# Mutating a nanobody against an OsmC family peroxiredoxin

The target is an OsmC family peroxiredoxin from an Acidobacteriota bacterium.

Target sequence: MDDEQGNSGAKPIELALLALGGCTGFDVITILRKMRQPVVGYDIELHAQQRSEPPRVFTHVTIKHKLSGRIKPEALEKAIHLSETRYCSVSAMIAKTAKIETTFEIIPETEAAGE

Starting nanobody, numbered sequentially along the chain: QVQLQESGGGLVQAGGSLRLSCAASGSISEDNIVTWYRQAPGKQREWVATMYDDGDTQYASSVEGRFTLSRDNAKNTVYLQMNSLKPEDTAVYYCNLFLRMQDYWGQGTQVTVSS

Nothing here was measured in the lab: all structures and binding effects are computational predictions.

## CDR1 and CDR3 along the target's helices

The first mutant is I33P, in the binder's CDR1, where the isoleucine only grazes the target's K34. Predicted affinity declines from that of the starting design. The mutant cannot be placed reliably on the target. So light a contact explains little, but proline restricts the backbone and removes its amide hydrogen, which may disturb the loop.

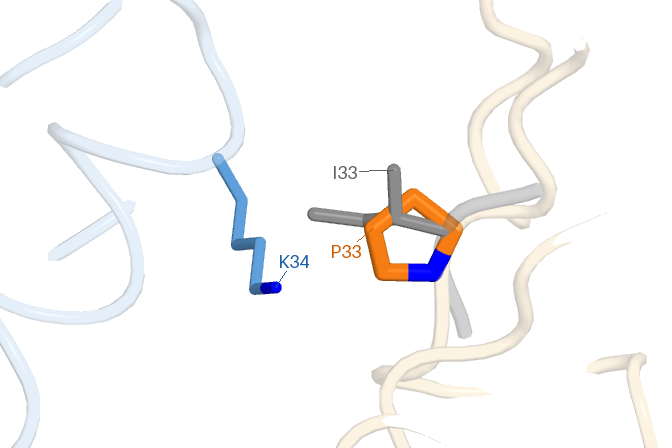
I33P beside target K34, with the mutant laid onto the earlier design's pose; the old side chain is gray, the new one orange and the target's residues blue. In every panel, a dashed line is a polar contact in that particular model; the text follows the consensus of the predictions, so the two can differ.

In CDR3, M101I replaces a methionine that rests against the target's F26, T30 and Y87. With this mutation, the interface is expected to become weaker, and no dependable pose emerges. Both residues are hydrophobic, so shape may be the issue: isoleucine is shorter and branches close to the backbone.

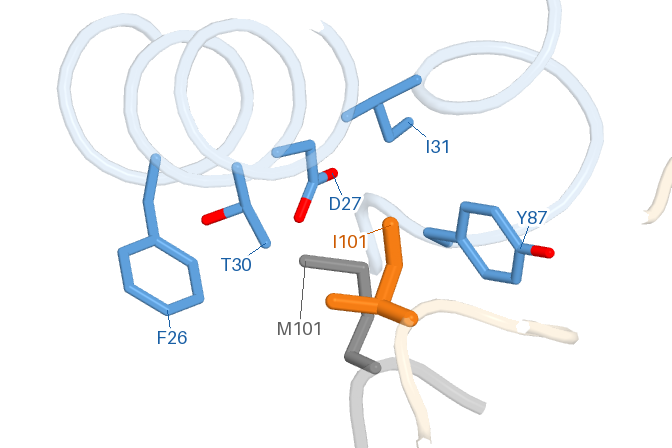
M101I with target F26, D27, T30, I31 and Y87.

Next door, R100V removes a binder arginine that just brushes the target's Y87. The prediction flags a loss of affinity. How this mutant would sit on the target is uncertain, and the arginine's faint contact does not account for the result.

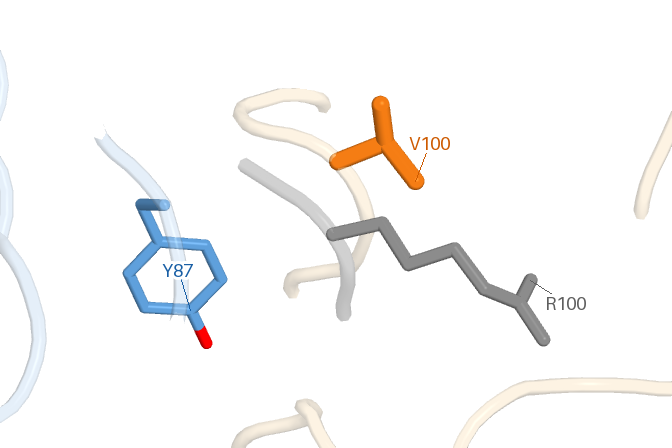
R100V near target Y87.

F98L changes a CDR3 phenylalanine that lies against the target's T30 and K34. The binder bearing it is predicted to underperform the starting design, and its placement is unresolved. Leucine keeps the hydrophobic character, but perhaps cannot cover the threonine and the lysine's carbon chain as a broad, flat ring does.

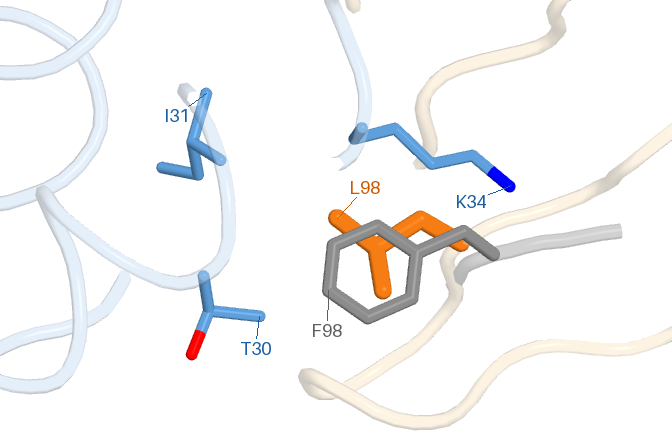
F98L with target T30, I31 and K34.

## CDR2 and the target's K72 and K78

Y52D puts an aspartate in CDR2, in place of a tyrosine that leans on the target's M35. Predicted engagement of the target intensifies greatly, making this the best design so far.

The new D52 forms a salt bridge with the target's K78, a lysine that already pairs with the binder's D53 and D54 in the starting design. Elsewhere, binder T50 now meets target R36, and binder Q58 hydrogen-bonds to the backbone of target M35. The extra negative charge probably suits the lysine, and losing the bulky ring may let CDR2 settle closer.

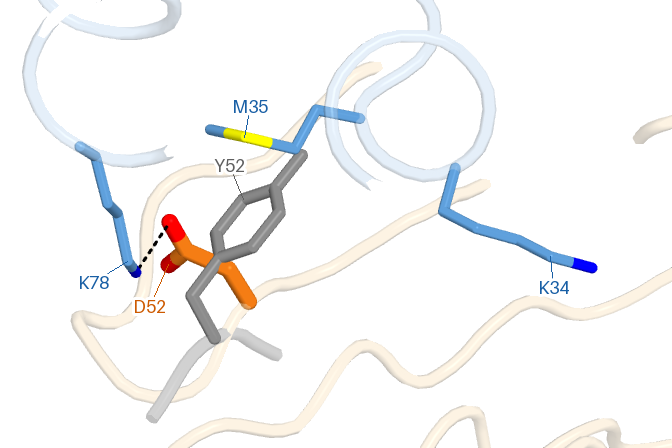
Y52D with target K34, M35 and K78.

With D52 carried forward, Q58E alters the CDR2 glutamine that makes that backbone hydrogen bond and also lies against target R36. The mutation yields a tighter predicted binder, which becomes the best design so far.

E58 stays against R36, but trades the bond to M35 for a hydrogen bond to the target's Q37 and a salt bridge with its K72. Glutamate and glutamine are nearly the same shape, so the likely benefit is a negative charge among basic loop residues.

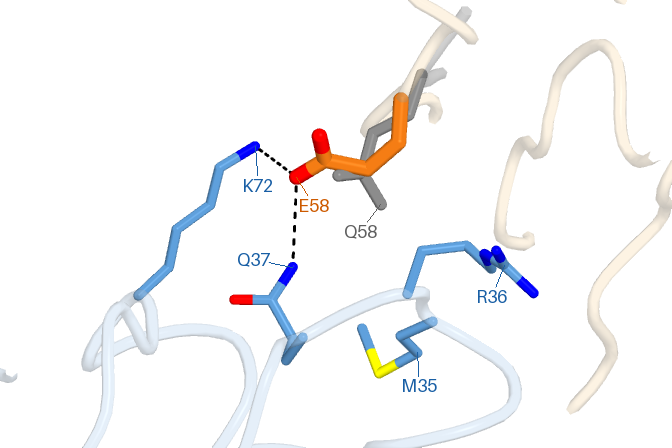
Q58E with target M35, R36, Q37 and K72.

On the Y52D/Q58E design, E58M swaps out the glutamate that touches target R36, Q37 and K72. Computed affinity falls below that of the best design so far. Methionine still lies along R36, but the hydrogen bond and salt bridge are gone. Filling the space is apparently not enough at this position, and E58 stays.

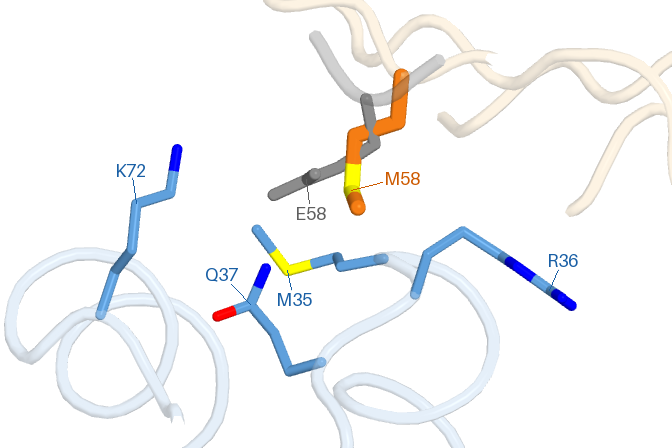
E58M with target M35, R36, Q37 and K72.

D56N neutralizes a CDR2 aspartate that has no consistent contact with the target. The modelled interface becomes neither stronger nor weaker, and the mutation is not kept. The asparagine makes only glancing contact with target M35. The charge at position 56 seems to matter little when the side chain is this short and polar.

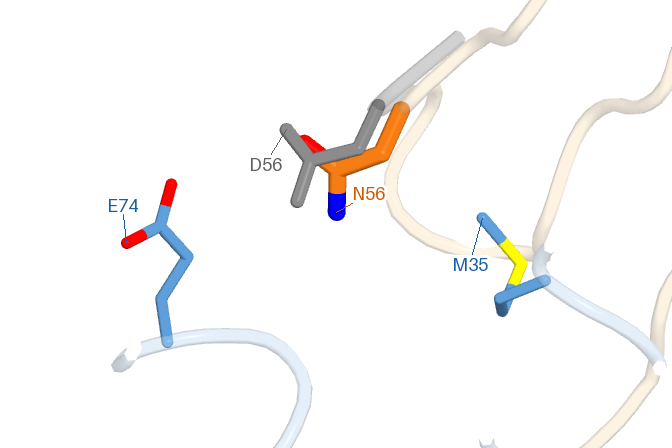
D56N with target M35 and E74.

## Around the target's K34 and R36

F98D puts an acid in place of the CDR3 ring that covers target T30 and K34. The prediction flags a large loss of affinity.

D98 stays against K34 and forms a salt bridge with it, while binder D31 gains a hydrogen bond to target Y87. But position 98 no longer reaches T30, binder M101 loses target F26, and binder T50 loses target R36. The new charge pair seems a poor trade for the ring's packing, especially as K34 already has a partner in the starting design, the binder's D103.

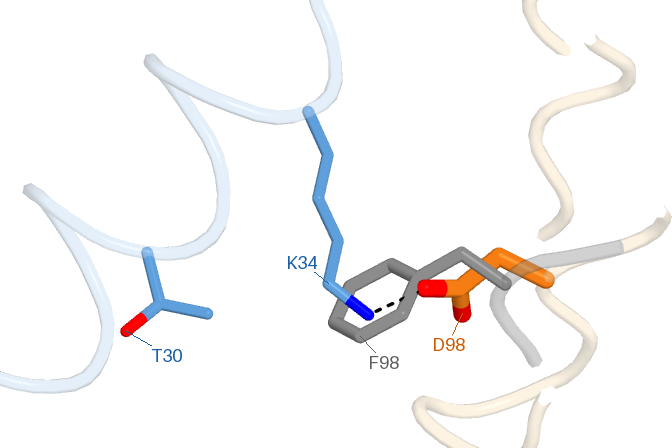
F98D with target T30 and K34.

T35D adds an acid in the binder's CDR1, where the threonine only skims the target's K34. This mutant is predicted to underperform the best design so far, even though D35 forms a salt bridge with target R36. The contacts do not explain the decline. One possibility is that shedding water from the carboxylate costs more than the pairing returns.

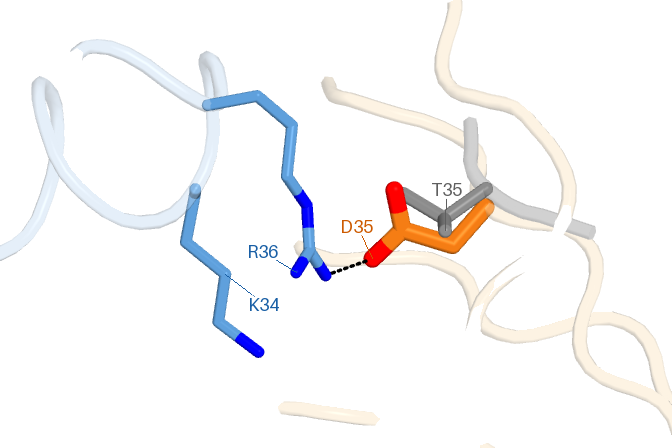
T35D with target K34 and R36.

I33F/D103Q changes two binder residues together. In the best design so far, I33 nestles against target K34 and M35, and D103 in CDR3 makes a salt bridge with K34. Predicted engagement of the target wanes sharply.

F33 keeps the isoleucine's contacts and adds target I31, while Q103 holds K34 by only a hydrogen bond. Binder D31 gains packing against target R86 and a backbone hydrogen bond to Y87. However, binder T50 loses target R36, E58 loses its bond to Q37, and M101 loses a contact it had acquired with I31. The larger ring may shift the binder, the missing salt bridge may cost it, or both; this mutant cannot separate them.

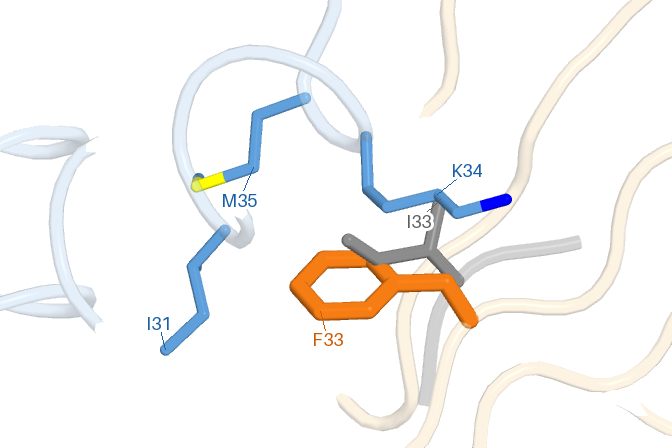
I33F with target I31, K34 and M35.

## Across the CDR2 and CDR3 contacts

D52Y/E58R restores the binder's original tyrosine and puts an arginine at 58. The outgoing D52 pairs with target K78, and E58 contacts target R36, Q37 and K72. The two mutations yield a far looser predicted binder, with no trustworthy pose.

The reversion undoes an earlier large gain, and the arginine would bring positive charge toward R36 and K72. Either could hurt, and their shares are unknown.

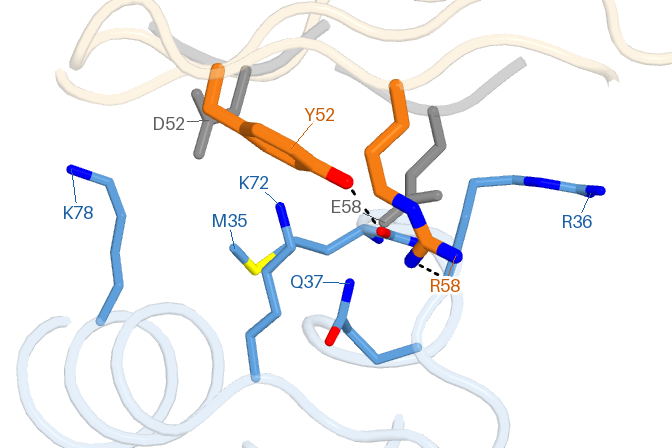
D52Y/E58R with target M35, R36, Q37, K72 and K78.

F98Q offers a neutral, polar side chain in place of the binder's ring against target T30 and K34. Predicted affinity drops steeply from the best design so far, and the binding arrangement is left uncertain. Taken with leucine and aspartate, this suggests that the site depends on a large aromatic surface.

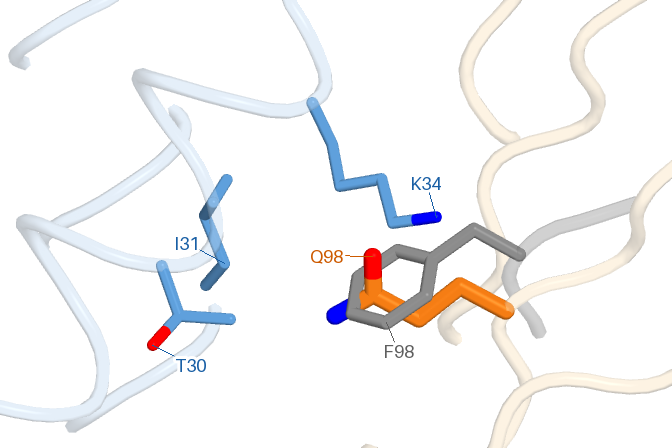
F98Q with target T30, I31 and K34.

D52R reverses the charge of a binder residue that is salt-bridged to target K78. Under this mutation, the interface is expected to weaken.

R52 lies against target M35, as the original tyrosine did, and has no pairing with K78. Binder D54 also loses its salt bridge to that lysine, and E58 its hydrogen bond to target Q37. A long, positive side chain probably disrupts the acidic cluster. Of tyrosine, arginine and aspartate, the small acid looks the best match.

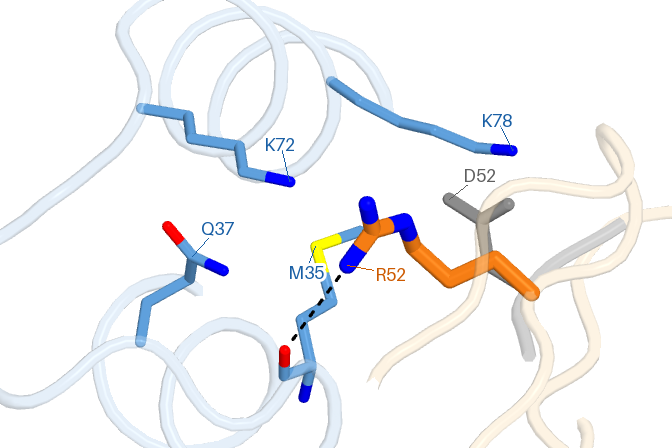
D52R with target M35, Q37, K72 and K78.

D56L/M101F changes both CDR2 and CDR3. Binder D56 has no lasting contact with the target, while M101 by now touches target F26, D27, T30, I31 and Y87. The prediction flags a gain in affinity, and both mutations join Y52D and Q58E in the best design so far.

L56 fits against the target's M35, K72, E74 and A75, and F101 meets the same residues as the methionine did. Binder T50 also gains contact with M35, and binder T57 forms a backbone hydrogen bond with K72. Leucine may be covering surface that aspartate and asparagine left largely unused, and phenylalanine may suit its aromatic neighbors. Neither mutation is tested alone, so the credit belongs to the pair.

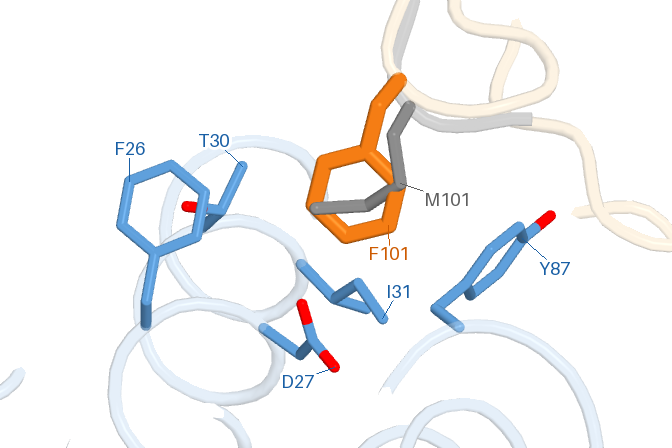
M101F with target F26, D27, T30, I31 and Y87.

## The helical face from F26 to M35

On this updated design, T35K/F98L replaces the binder threonine that grazes target K34 and the phenylalanine that sits on T30 and K34. The binder bearing both is predicted to fall far short of the best design so far, and it finds no convincing position on the target.

F98L was already unfavorable alone in the starting design. A lysine near the target's K34 and R36 could add repulsion, but its own effect is not isolated.

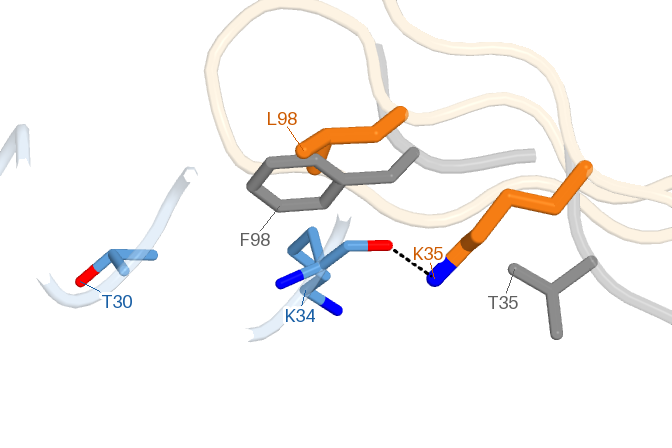
T35K/F98L with target T30 and K34.

F98Q comes up again, now with L56 and F101 in the binder, and F98 still resting on target T30 and K34. Predicted engagement falls away sharply, and once more the pose is unreliable. The changes elsewhere apparently cannot make up for losing this ring.

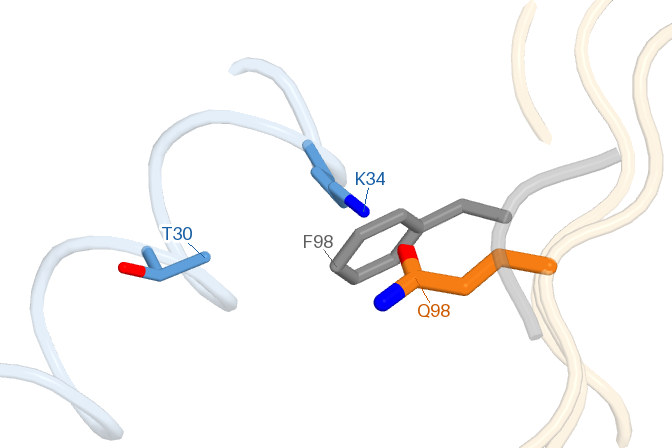
F98Q with target T30 and K34.

F101H puts a smaller, more polar ring where the binder's phenylalanine spans target F26, D27, T30, I31 and Y87. It yields a much looser predicted binder.

Of those contacts, histidine keeps only Y87. Binder F98 also loses target T30, and L56 loses target M35. A ring alone seems insufficient here. Considering methionine and isoleucine too, the site appears to need both hydrophobicity and enough reach to span the patch.

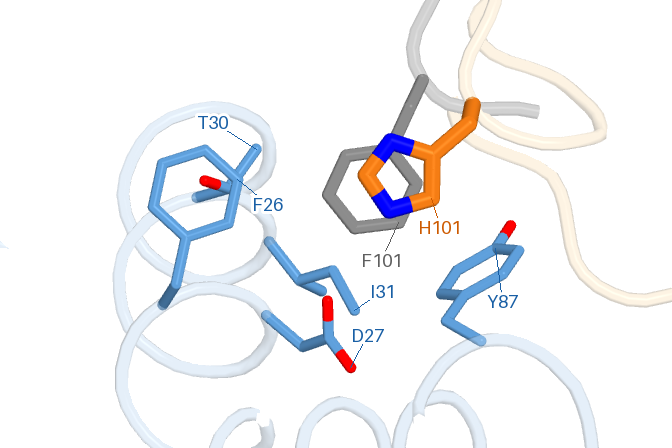
F101H with target F26, D27, T30, I31 and Y87.

I33D places a charge in CDR1, where the isoleucine is tucked against target K34 and M35. Computed affinity declines greatly from the best design so far, and no pose can be assigned with confidence. Although a lysine is nearby, the isoleucine's role is probably to supply nonpolar packing, which a short carboxylate cannot do.

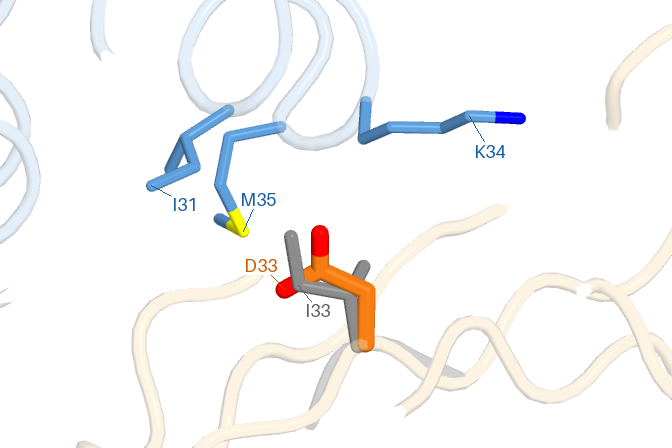
I33D with target I31, K34 and M35, the mutant laid onto the earlier design's pose.

## What the target asks of a binder

The best design overall is Y52D/D56L/Q58E/M101F. It is predicted to bind far better than the starting nanobody, and its interface is modelled with confidence.

Final sequence: QVQLQESGGGLVQAGGSLRLSCAASGSISEDNIVTWYRQAPGKQREWVATMDDDGLTEYASSVEGRFTLSRDNAKNTVYLQMNSLKPEDTAVYYCNLFLRFQDYWGQGTQVTVSS

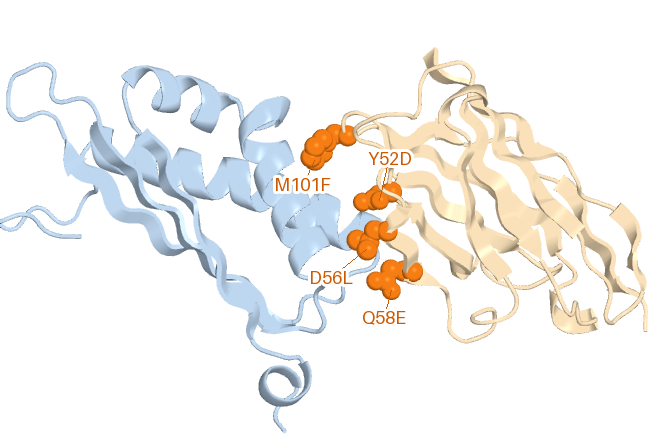
The whole final complex, with the target in pale blue, the binder in pale orange and the side chains that differ from the start as orange spheres.

On the target's helical face, the predictions favor large hydrophobic side chains. Binder F98 covers T30 and K34, and every replacement tried is unfavorable. Position 101 needs to span the patch around F26, I31 and Y87, which methionine and phenylalanine both do. Isoleucine remains the preferred residue at 33, against K34 and M35. L56 extends the packing from M35 toward A75, though its predicted benefit is seen only together with F101.

At the target's K78 and K72, the predictions favor acids: D52 beside D53 and D54 for K78, and E58 for K72 and its neighbors R36 and Q37. The binder also retains salt bridges from D31 to target R86 and from D103 to target K34, and its framework W47 rests on R36, though none of these is tested alone. Binder R100 ends up close to the like-charged R86, yet valine there was unfavorable in the starting design.

The predictions argue against positive charge in CDR2 facing the target's lysines, against smaller or polar residues at 98 and 101, and against proline or aspartate at 33. They also argue against adding an acid wherever a basic residue is within reach. Aspartates at binder positions 35 and 98 both form salt bridges and still lower predicted affinity, so acids are favored where they add a pairing while leaving the hydrophobic core of the interface intact.